# Fitting an antibody to the strands and loops of Hfq

The site considered here, on the RNA-binding protein Hfq from Bacillota, mixes two kinds of chemistry. Its strands carry hydrophobic side chains beside amides, hydroxyls and backbone groups that can form hydrogen bonds. An antibody Fv must cover the former without stranding the latter away from water. All structures and outcomes below are computed predictions, untested by experiment.

Target sequence: MNKQQNNLQDIFLNSARKNKMPVTIYLSTGFQINGTVKGFDSFTVILDSEGKQMLIYKHAITTVTPEKPILFVDNES

Starting Fv: VH: QVQLQESGPGLVKPSETLSLTCTVSGSSLTSYAVHWVRQPPGKGLEGLGVIWPDGRTNYNSALMSRVTISKDNSKSQVSLKMSSLTAADTAVYYCARSGSHLALEVWGQGTTVTVSS VL: DIQMTQSPSSLSASLGDRVTISCSASQGISGFLNWYQQKPDGTVKLLIYYASNLGSGVPSRFSGSGSGTDYTLTISSLQPEDIATYYCQQVLYSPVTFGGGTKLEIK

The two are predicted to dock like this:
Amino acid sequence: MNKQQNNLQDIFLNSARKNKMPVTIYLSTGFQINGTVKGFDSFTVILDSEGKQMLIYKHAITTVTPEKPILFVDNES
Amino acid sequence: QVQLQESGPGLVKPSETLSLTCTVSGSSLTSYAVHWVRQPPGKGLEGLGVIWPDGRTNYNSALMSRVTISKDNSKSQVSLKMSSLTAADTAVYYCARSGSHLALEVWGQGTTVTVSS
Amino acid sequence: DIQMTQSPSSLSASLGDRVTISCSASQGISGFLNWYQQKPDGTVKLLIYYASNLGSGVPSRFSGSGSGTDYTLTISSLQPEDIATYYCQQVLYSPVTFGGGTKLEIK
């Protein structure tokens, strides 16, 4: 799985999880959920929001906004 | 205590534009979203759209060509405009507030709009 | 769009009865389901959010359960003030959709 076309997605989510970075997840409905990423796989994200764990399908997510920028080694020019 | 109150004309003519106002007290429009929901006579609830604290909007795709939601944070007012009215737009119109629970937590009492010539 | 099918469309029950109302989604919604109560005068209140959490000020005789596509609202002991129409709502997929409603009467 680590050499898939979604390396940037995995880098982003894994950095957010490891750093316990507060994120905002935007659903396709426009609802926003604030929390921390507890885990993820190819299809889902597990978010802890106000003490509730939520399993959110990635295809229902439009945007994930971290509280602080996620650093990448080189996203090129 | 948080209260939402819908206001606007009760009777409007076909082809005209409906203009409704939701006045919010006890709560800031910069912290909570406001939704518009309607209910035709004898039928269920239908979401029309929402305006988020940051001003983004999402609309019911079946109606989005005719519906505009806007707000004035300083007046604590949210507007609904719906163009090209027909008799099918006759309904009770509600505004409702949502927060962190992803639910319409506080509702207005609703205002009846009849579209008739 | 996600179809939300409520069952039954109406029912009558006696005071003190245990009442259950079902809501089925056309695809899995991962617990992003709310329940609302609409009184005969048209006032609407949130009962349950995220499948099973009680709304503010909601009596404990109300409970919600379910997962995936199938969800249930339960009233453990029916009271006179529970005469209402009950709606489920999904909020995971755009557009947000409501069920067709369940009208509850007391005989």

Residues are numbered sequentially along each chain, not by an antibody convention. Each trial edits the parent, the best design up to that point.

## Trial 1

The edits are heavy-chain Arg56→Gln / light-chain Tyr50→Asp. The arginine grazes target Tyr26 and Gln32, while the tyrosine rests on target Met54. The variant ranks far worse and is discarded. It has no reliable modelled pose. A carboxylate is a poor substitute for a ring against methionine, but either edit could be responsible.

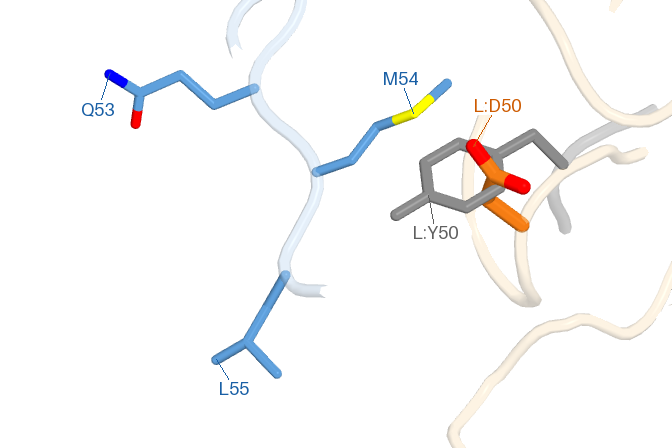
Light-chain Tyr50→Asp beside target Gln53, Met54 and Leu55, with the old side chain gray, the new one orange and the target blue. Throughout, dashed lines are the polar contacts of just the one model drawn; a bond that most other predictions lack is treated as absent in the text.

## Trial 2

Heavy-chain Ser31→Tyr replaces a CDR-H1 residue that has no steady contact with Hfq. The edit is predicted to be very harmful, and the parent stays. No dependable pose emerges, and the serine's contacts offer no explanation.

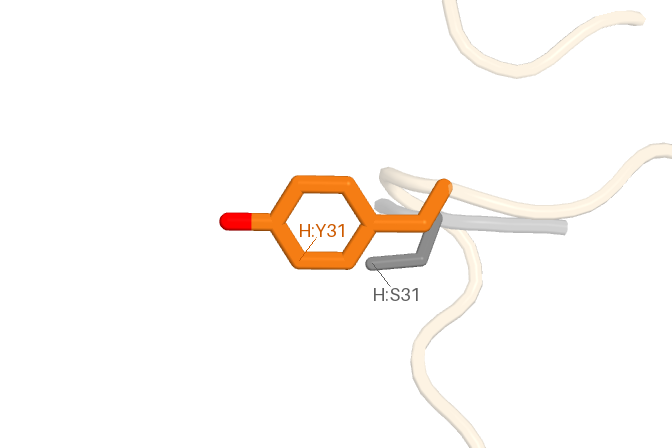
Heavy-chain Ser31→Tyr laid onto the parent's pose, with no target residue near enough to draw.

## Trial 3

This trial combines heavy-chain Leu102→Trp / light-chain Tyr93→Met. The leucine lies against target Phe31 and Ile33. The tyrosine hydrogen-bonds to target His59 and packs against it and Ala60. The pair ranks worse and is dropped.

Tryptophan reaches further, adding target Leu27, Gln32, Met54 and Ile56. Methionine, however, only brushes target Thr29 and His59, and light-chain Leu92 leaves target Tyr57. The wider hydrophobic contact may not repay the lost hydrogen bond, or the indole may itself be too bulky.

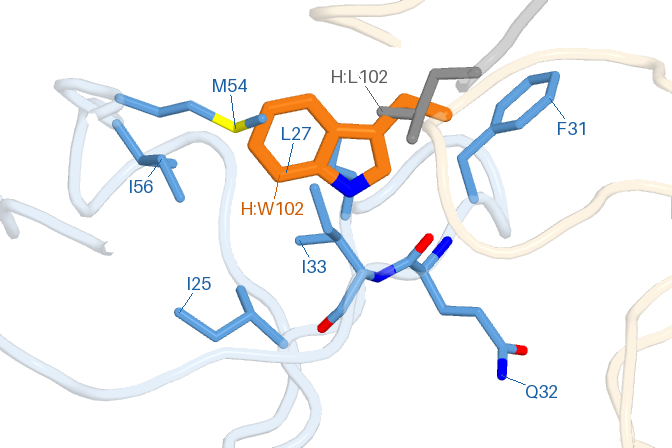
Heavy-chain Leu102→Trp among target Leu27, Phe31, Gln32, Ile33, Met54 and Ile56.

## Trial 4

Heavy-chain Arg56→Thr shortens the side chain that skims target Tyr26 and Gln32. The result ranks far worse and is not kept. Its pose is uncertain. Such slight contacts hardly explain the loss, though arginine's reach or charge may matter.

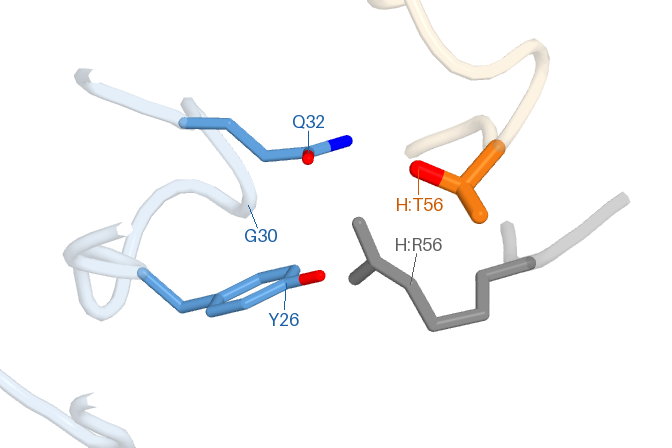
Heavy-chain Arg56→Thr near target Tyr26, Gly30 and Gln32.

## Trial 5

Light-chain Ser30→Ile removes a hydroxyl that bonds to the backbone of target Leu55, from a residue that also touches target Tyr57. The edit is predicted to strengthen binding, and this design becomes the parent. Isoleucine packs against both Leu55 and Tyr57. Covering these side chains is probably worth more than an exposed hydrogen bond that water can replace.

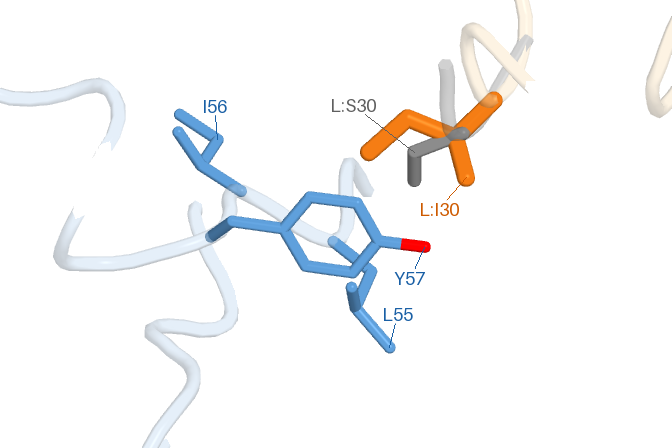
Light-chain Ser30→Ile against target Leu55, Ile56 and Tyr57.

## Trial 6

Two side chains shrink in heavy-chain Trp52→Leu / Leu102→Thr. In the present parent, the tryptophan covers target Tyr26, Ser28 and Gly30. The leucine contacts target Leu27, Gln32, Ile33 and Met54, with a backbone hydrogen bond to Gln32. The variant ranks better, and both edits are carried forward.

Leu52 retains only target Gly30, and Thr102 sits on target Phe31 and Ile33 without the backbone bond. Light-chain Phe32 gains contact with target Ile33. Less bulk may let the two chains settle more comfortably, although neither edit can be credited alone.

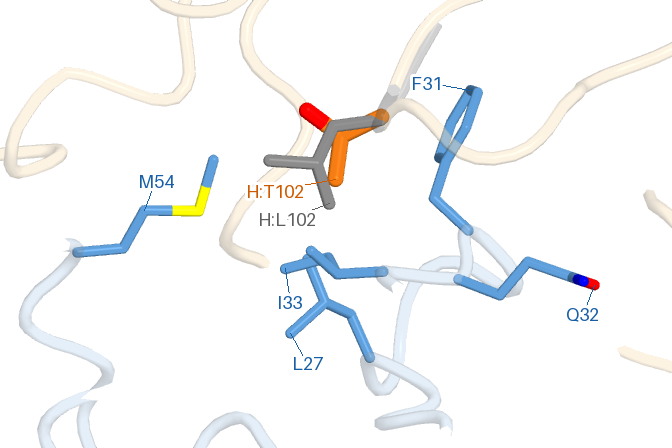
Heavy-chain Leu102→Thr beside target Leu27, Phe31, Gln32, Ile33 and Met54.

## Trial 7

The edits are light-chain Phe32→Glu / Tyr93→Val. The phenylalanine lies on target Leu27, Ile33 and Ile56, and the tyrosine bonds to target His59. Together the changes are predicted to weaken binding greatly, so the parent stands. The variant cannot be placed with confidence. A charge against three aliphatic side chains is likely to be costly, and valine has no hydroxyl to offer the histidine.

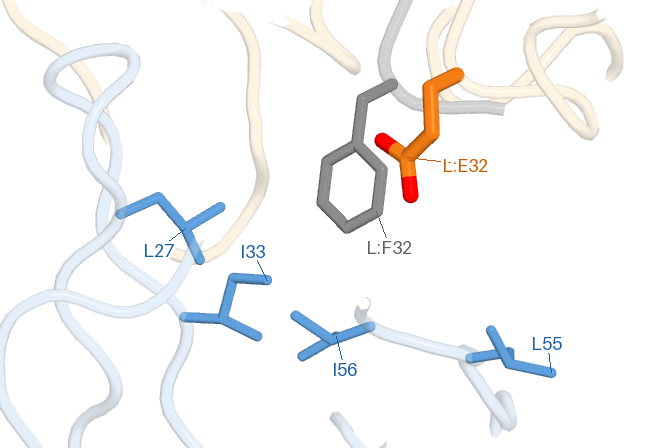
Light-chain Phe32→Glu facing target Leu27, Ile33, Leu55 and Ile56.

## Trial 8

Heavy-chain Arg56→Gln / light-chain Tyr93→Asp alters two hydrogen-bonding residues. The arginine now pairs with target Thr63, and the tyrosine with target His59. This design ranks worse and is set aside.

Gln56 finds no steady partner, and Asp93 merely grazes target Ser28 and Thr29. Light-chain Phe32 also loses target Leu27 and Ile33, and light-chain Val91 loses its backbone bond to target Thr29. Both replacements are polar but shorter, suggesting that reach matters.

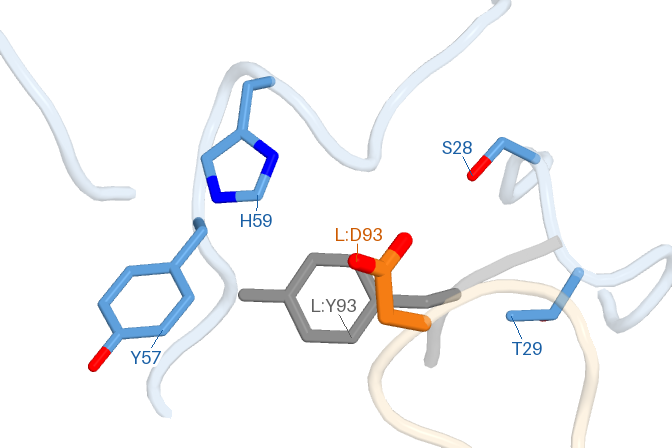
Light-chain Tyr93→Asp near target Ser28, Thr29, Tyr57 and His59.

## Trial 9

Heavy-chain Ser100→Asn / Thr102→Ala changes CDR-H3. The serine only brushes target Gln32, Ile33, Asn34 and Glu50, while the threonine rests on target Phe31 and Ile33. The pair is predicted to be helpful and yields the next parent.

Asn100 hydrogen-bonds to target Gln32 and Asn34, and its backbone pairs with that of Asn34. Ala102 keeps the threonine's packing and restores the backbone bond to Gln32. An amide can both donate and accept hydrogen bonds, and a small neighbor may let the loop lie along the target strand. The two contributions are not separated.

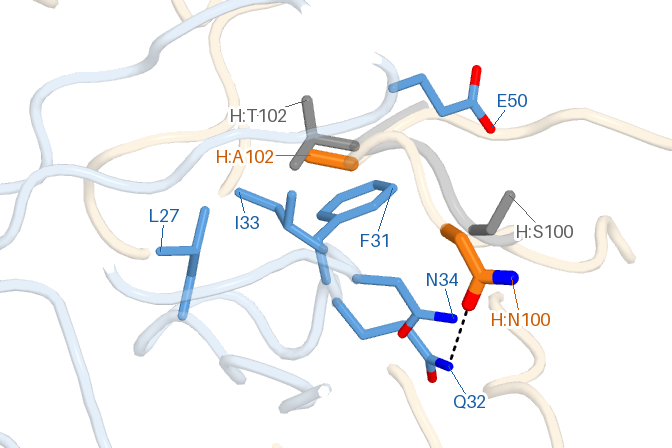
Heavy-chain Ser100→Asn / Thr102→Ala along target Phe31, Gln32, Ile33 and Asn34, with Leu27 and Glu50 nearby.

## Trial 10

The edits are heavy-chain Ser31→Asp / light-chain Ile30→Ser. The serine now makes a backbone hydrogen bond to target Gln32, and the isoleucine covers target Leu55 and Tyr57. Binding is predicted to weaken, and neither edit is retained. Both new residues barely reach these partners, and light-chain Leu92 loses target Tyr57. Lost hydrophobic cover would agree with trial 5, though the aspartate may contribute.

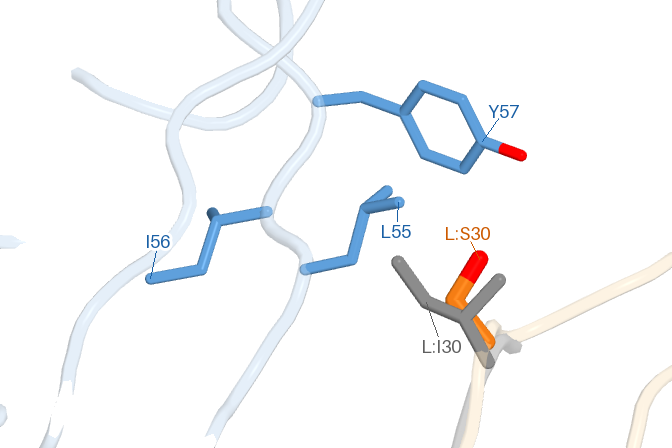
Light-chain Ile30→Ser beside target Leu55, Ile56 and Tyr57.

## Trial 11

Heavy-chain Ser31→Tyr / light-chain Ser94→Pro replaces the serine whose backbone bonds to target Gln32 and another that skims target Ser28 and Thr29. The pair is predicted to be harmless but no improvement, so the parent is unchanged.

Tyr31 preserves the backbone bond, and Pro94 packs against Ser28 and Thr29. Heavy-chain Arg56 loses its bond to target Thr63, perhaps offsetting the added packing. The contrast with trial 2 suggests that tolerance of Tyr31 depends on the surrounding sequence.

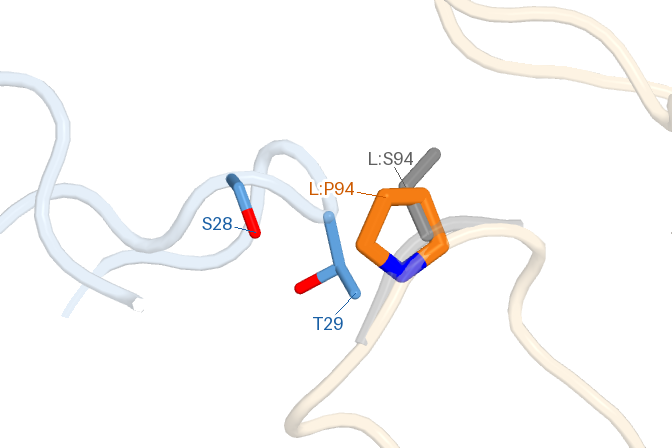
Light-chain Ser94→Pro next to target Ser28 and Thr29.

## Trial 12

In heavy-chain Ser98→Lys / Asn100→Gly, the outgoing serine touches target Phe31 and the asparagine bonds to target Gln32 and Asn34. The variant ranks far worse and is rejected. No trustworthy pose is found. Glycine removes the amide and may loosen the loop, while lysine may crowd the space beside Phe31.

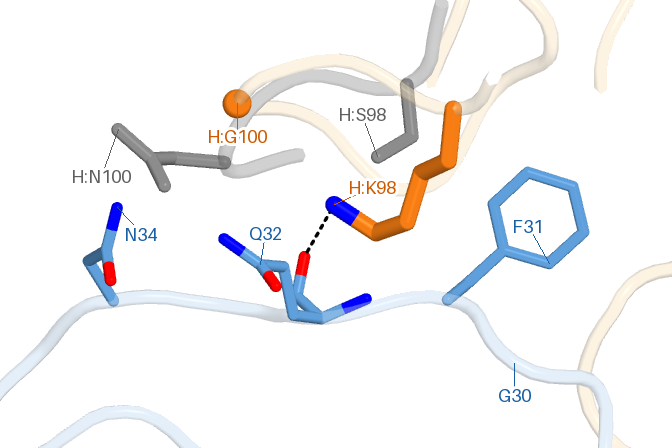
Heavy-chain Ser98→Lys / Asn100→Gly near target Gly30, Phe31, Gln32 and Asn34.

## Trial 13

Two aromatic residues change in heavy-chain Tyr32→Asp / light-chain Phe32→His. The tyrosine grazes target Gln32, and the phenylalanine covers target Leu27, Ile33 and Ile56. The combination is predicted to be very harmful, leaving the parent in place.

The aspartate makes no steady contact. The histidine trades the hydrophobic packing for a bond to the backbone of target Leu55. Hydrogen bonds from heavy-chain Ser31 and light-chain Tyr93 also disappear. As in trial 7, a polar residue seems ill suited to this patch, though it is again one of two edits.

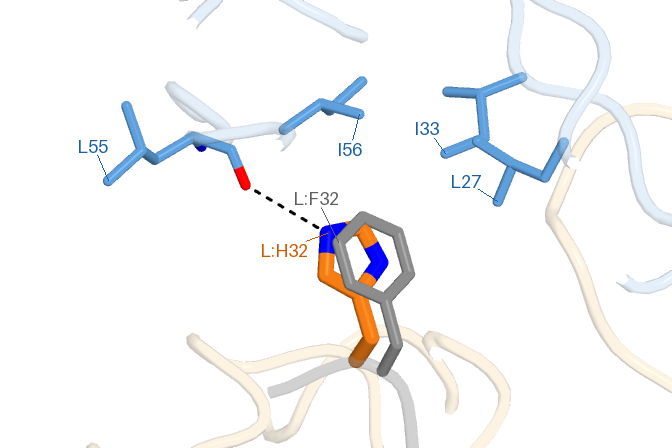
Light-chain Phe32→His among target Leu27, Ile33, Leu55 and Ile56.

## Trial 14

Heavy-chain Ala102→Lys / light-chain Ile30→Phe enlarges two residues. The alanine touches target Phe31 and Ile33 and shares a backbone bond with Gln32. The isoleucine lies on target Leu55 and Tyr57. The design ranks far worse and goes no further. Its placement is unreliable. Lysine would bring a charge into hydrophobic surroundings, and the phenyl ring may fit poorly too.

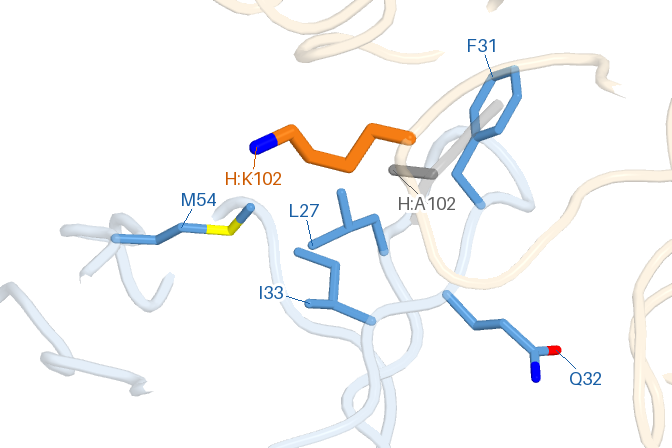
Heavy-chain Ala102→Lys facing target Leu27, Phe31, Gln32, Ile33 and Met54.

## Trial 15

Light-chain Ile30→Tyr / Tyr93→Ala replaces the isoleucine on target Leu55 and Tyr57 and the tyrosine that bonds to and packs against target His59. A large weakening of binding is predicted, and the parent is retained.

Tyr30 contacts target Tyr57 and His59 but not Leu55, while Ala93 barely meets target Ser28 and Thr29. The light chain gains hydrogen bonds elsewhere, but heavy-chain Arg56 and Asn100 lose theirs to target Thr63 and Gln32, respectively. A ring at position 30 apparently cannot stand in for Tyr93, and it may shift the whole interface.

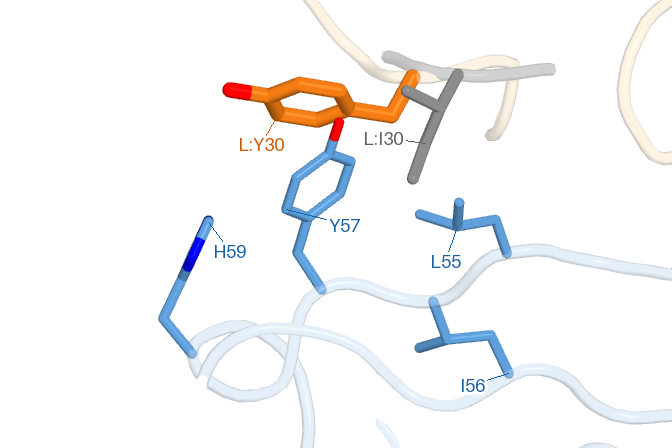
Light-chain Ile30→Tyr beside target Leu55, Ile56, Tyr57 and His59.

## The resulting design

The best design is the one from trial 9. It carries heavy-chain Trp52→Leu / Ser100→Asn / Leu102→Ala and light-chain Ser30→Ile, ranks far better than the start, and has a confidently predicted interface.

Final Fv: VH: QVQLQESGPGLVKPSETLSLTCTVSGSSLTSYAVHWVRQPPGKGLEGLGVILPDGRTNYNSALMSRVTISKDNSKSQVSLKMSSLTAADTAVYYCARSGNHAALEVWGQGTTVTVSS VL: DIQMTQSPSSLSASLGDRVTISCSASQGIIGFLNWYQQKPDGTVKLLIYYASNLGSGVPSRFSGSGSGTDYTLTISSLQPEDIATYYCQQVLYSPVTFGGGTKLEIK

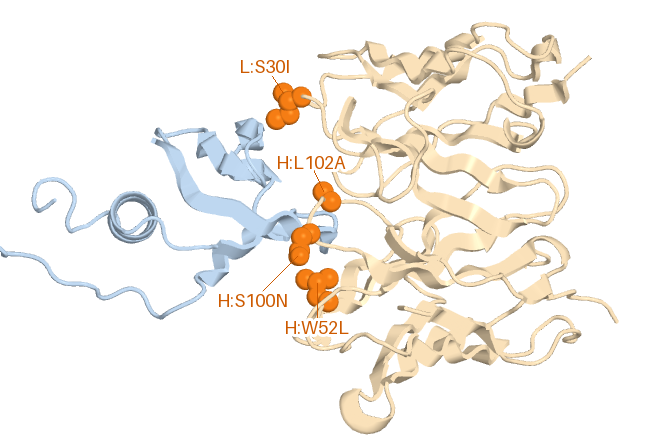
The final complex, with Hfq pale blue, the Fv pale orange and the side chains that differ from the start as orange spheres.

## What this target asks of a binder

The predictions favor close-fitting hydrophobic cover. Target Phe31 is surrounded by heavy-chain His35, Ser98, Ala102 and Leu104 and light-chain Val91 and Val96. Target Leu27, Ile33 and Ile56 suit a nonpolar ring at light-chain 32, and target Leu55 and Tyr57 suit a branched aliphatic residue at light-chain 30. Light-chain Tyr50 covers target Met54.

They also favor polar groups that reach their partners: an amide at heavy-chain 100 for target Gln32 and Asn34, arginine at heavy-chain 56 for target Thr63, and tyrosine at light-chain 93 for target His59. Modest side chains, leucine at heavy-chain 52 and alanine at 102, accompany the best fit.

The changes they discourage are charged or strongly polar groups against the hydrophobic patches, rings at light-chain 30, tryptophan or lysine at heavy-chain 102, and replacing heavy-chain Arg56 or light-chain Tyr93. Most of this evidence comes from paired edits. Only the benefit of light-chain Ile30 and the costs of heavy-chain Thr56 and Tyr31 are seen in isolation, all in the starting design.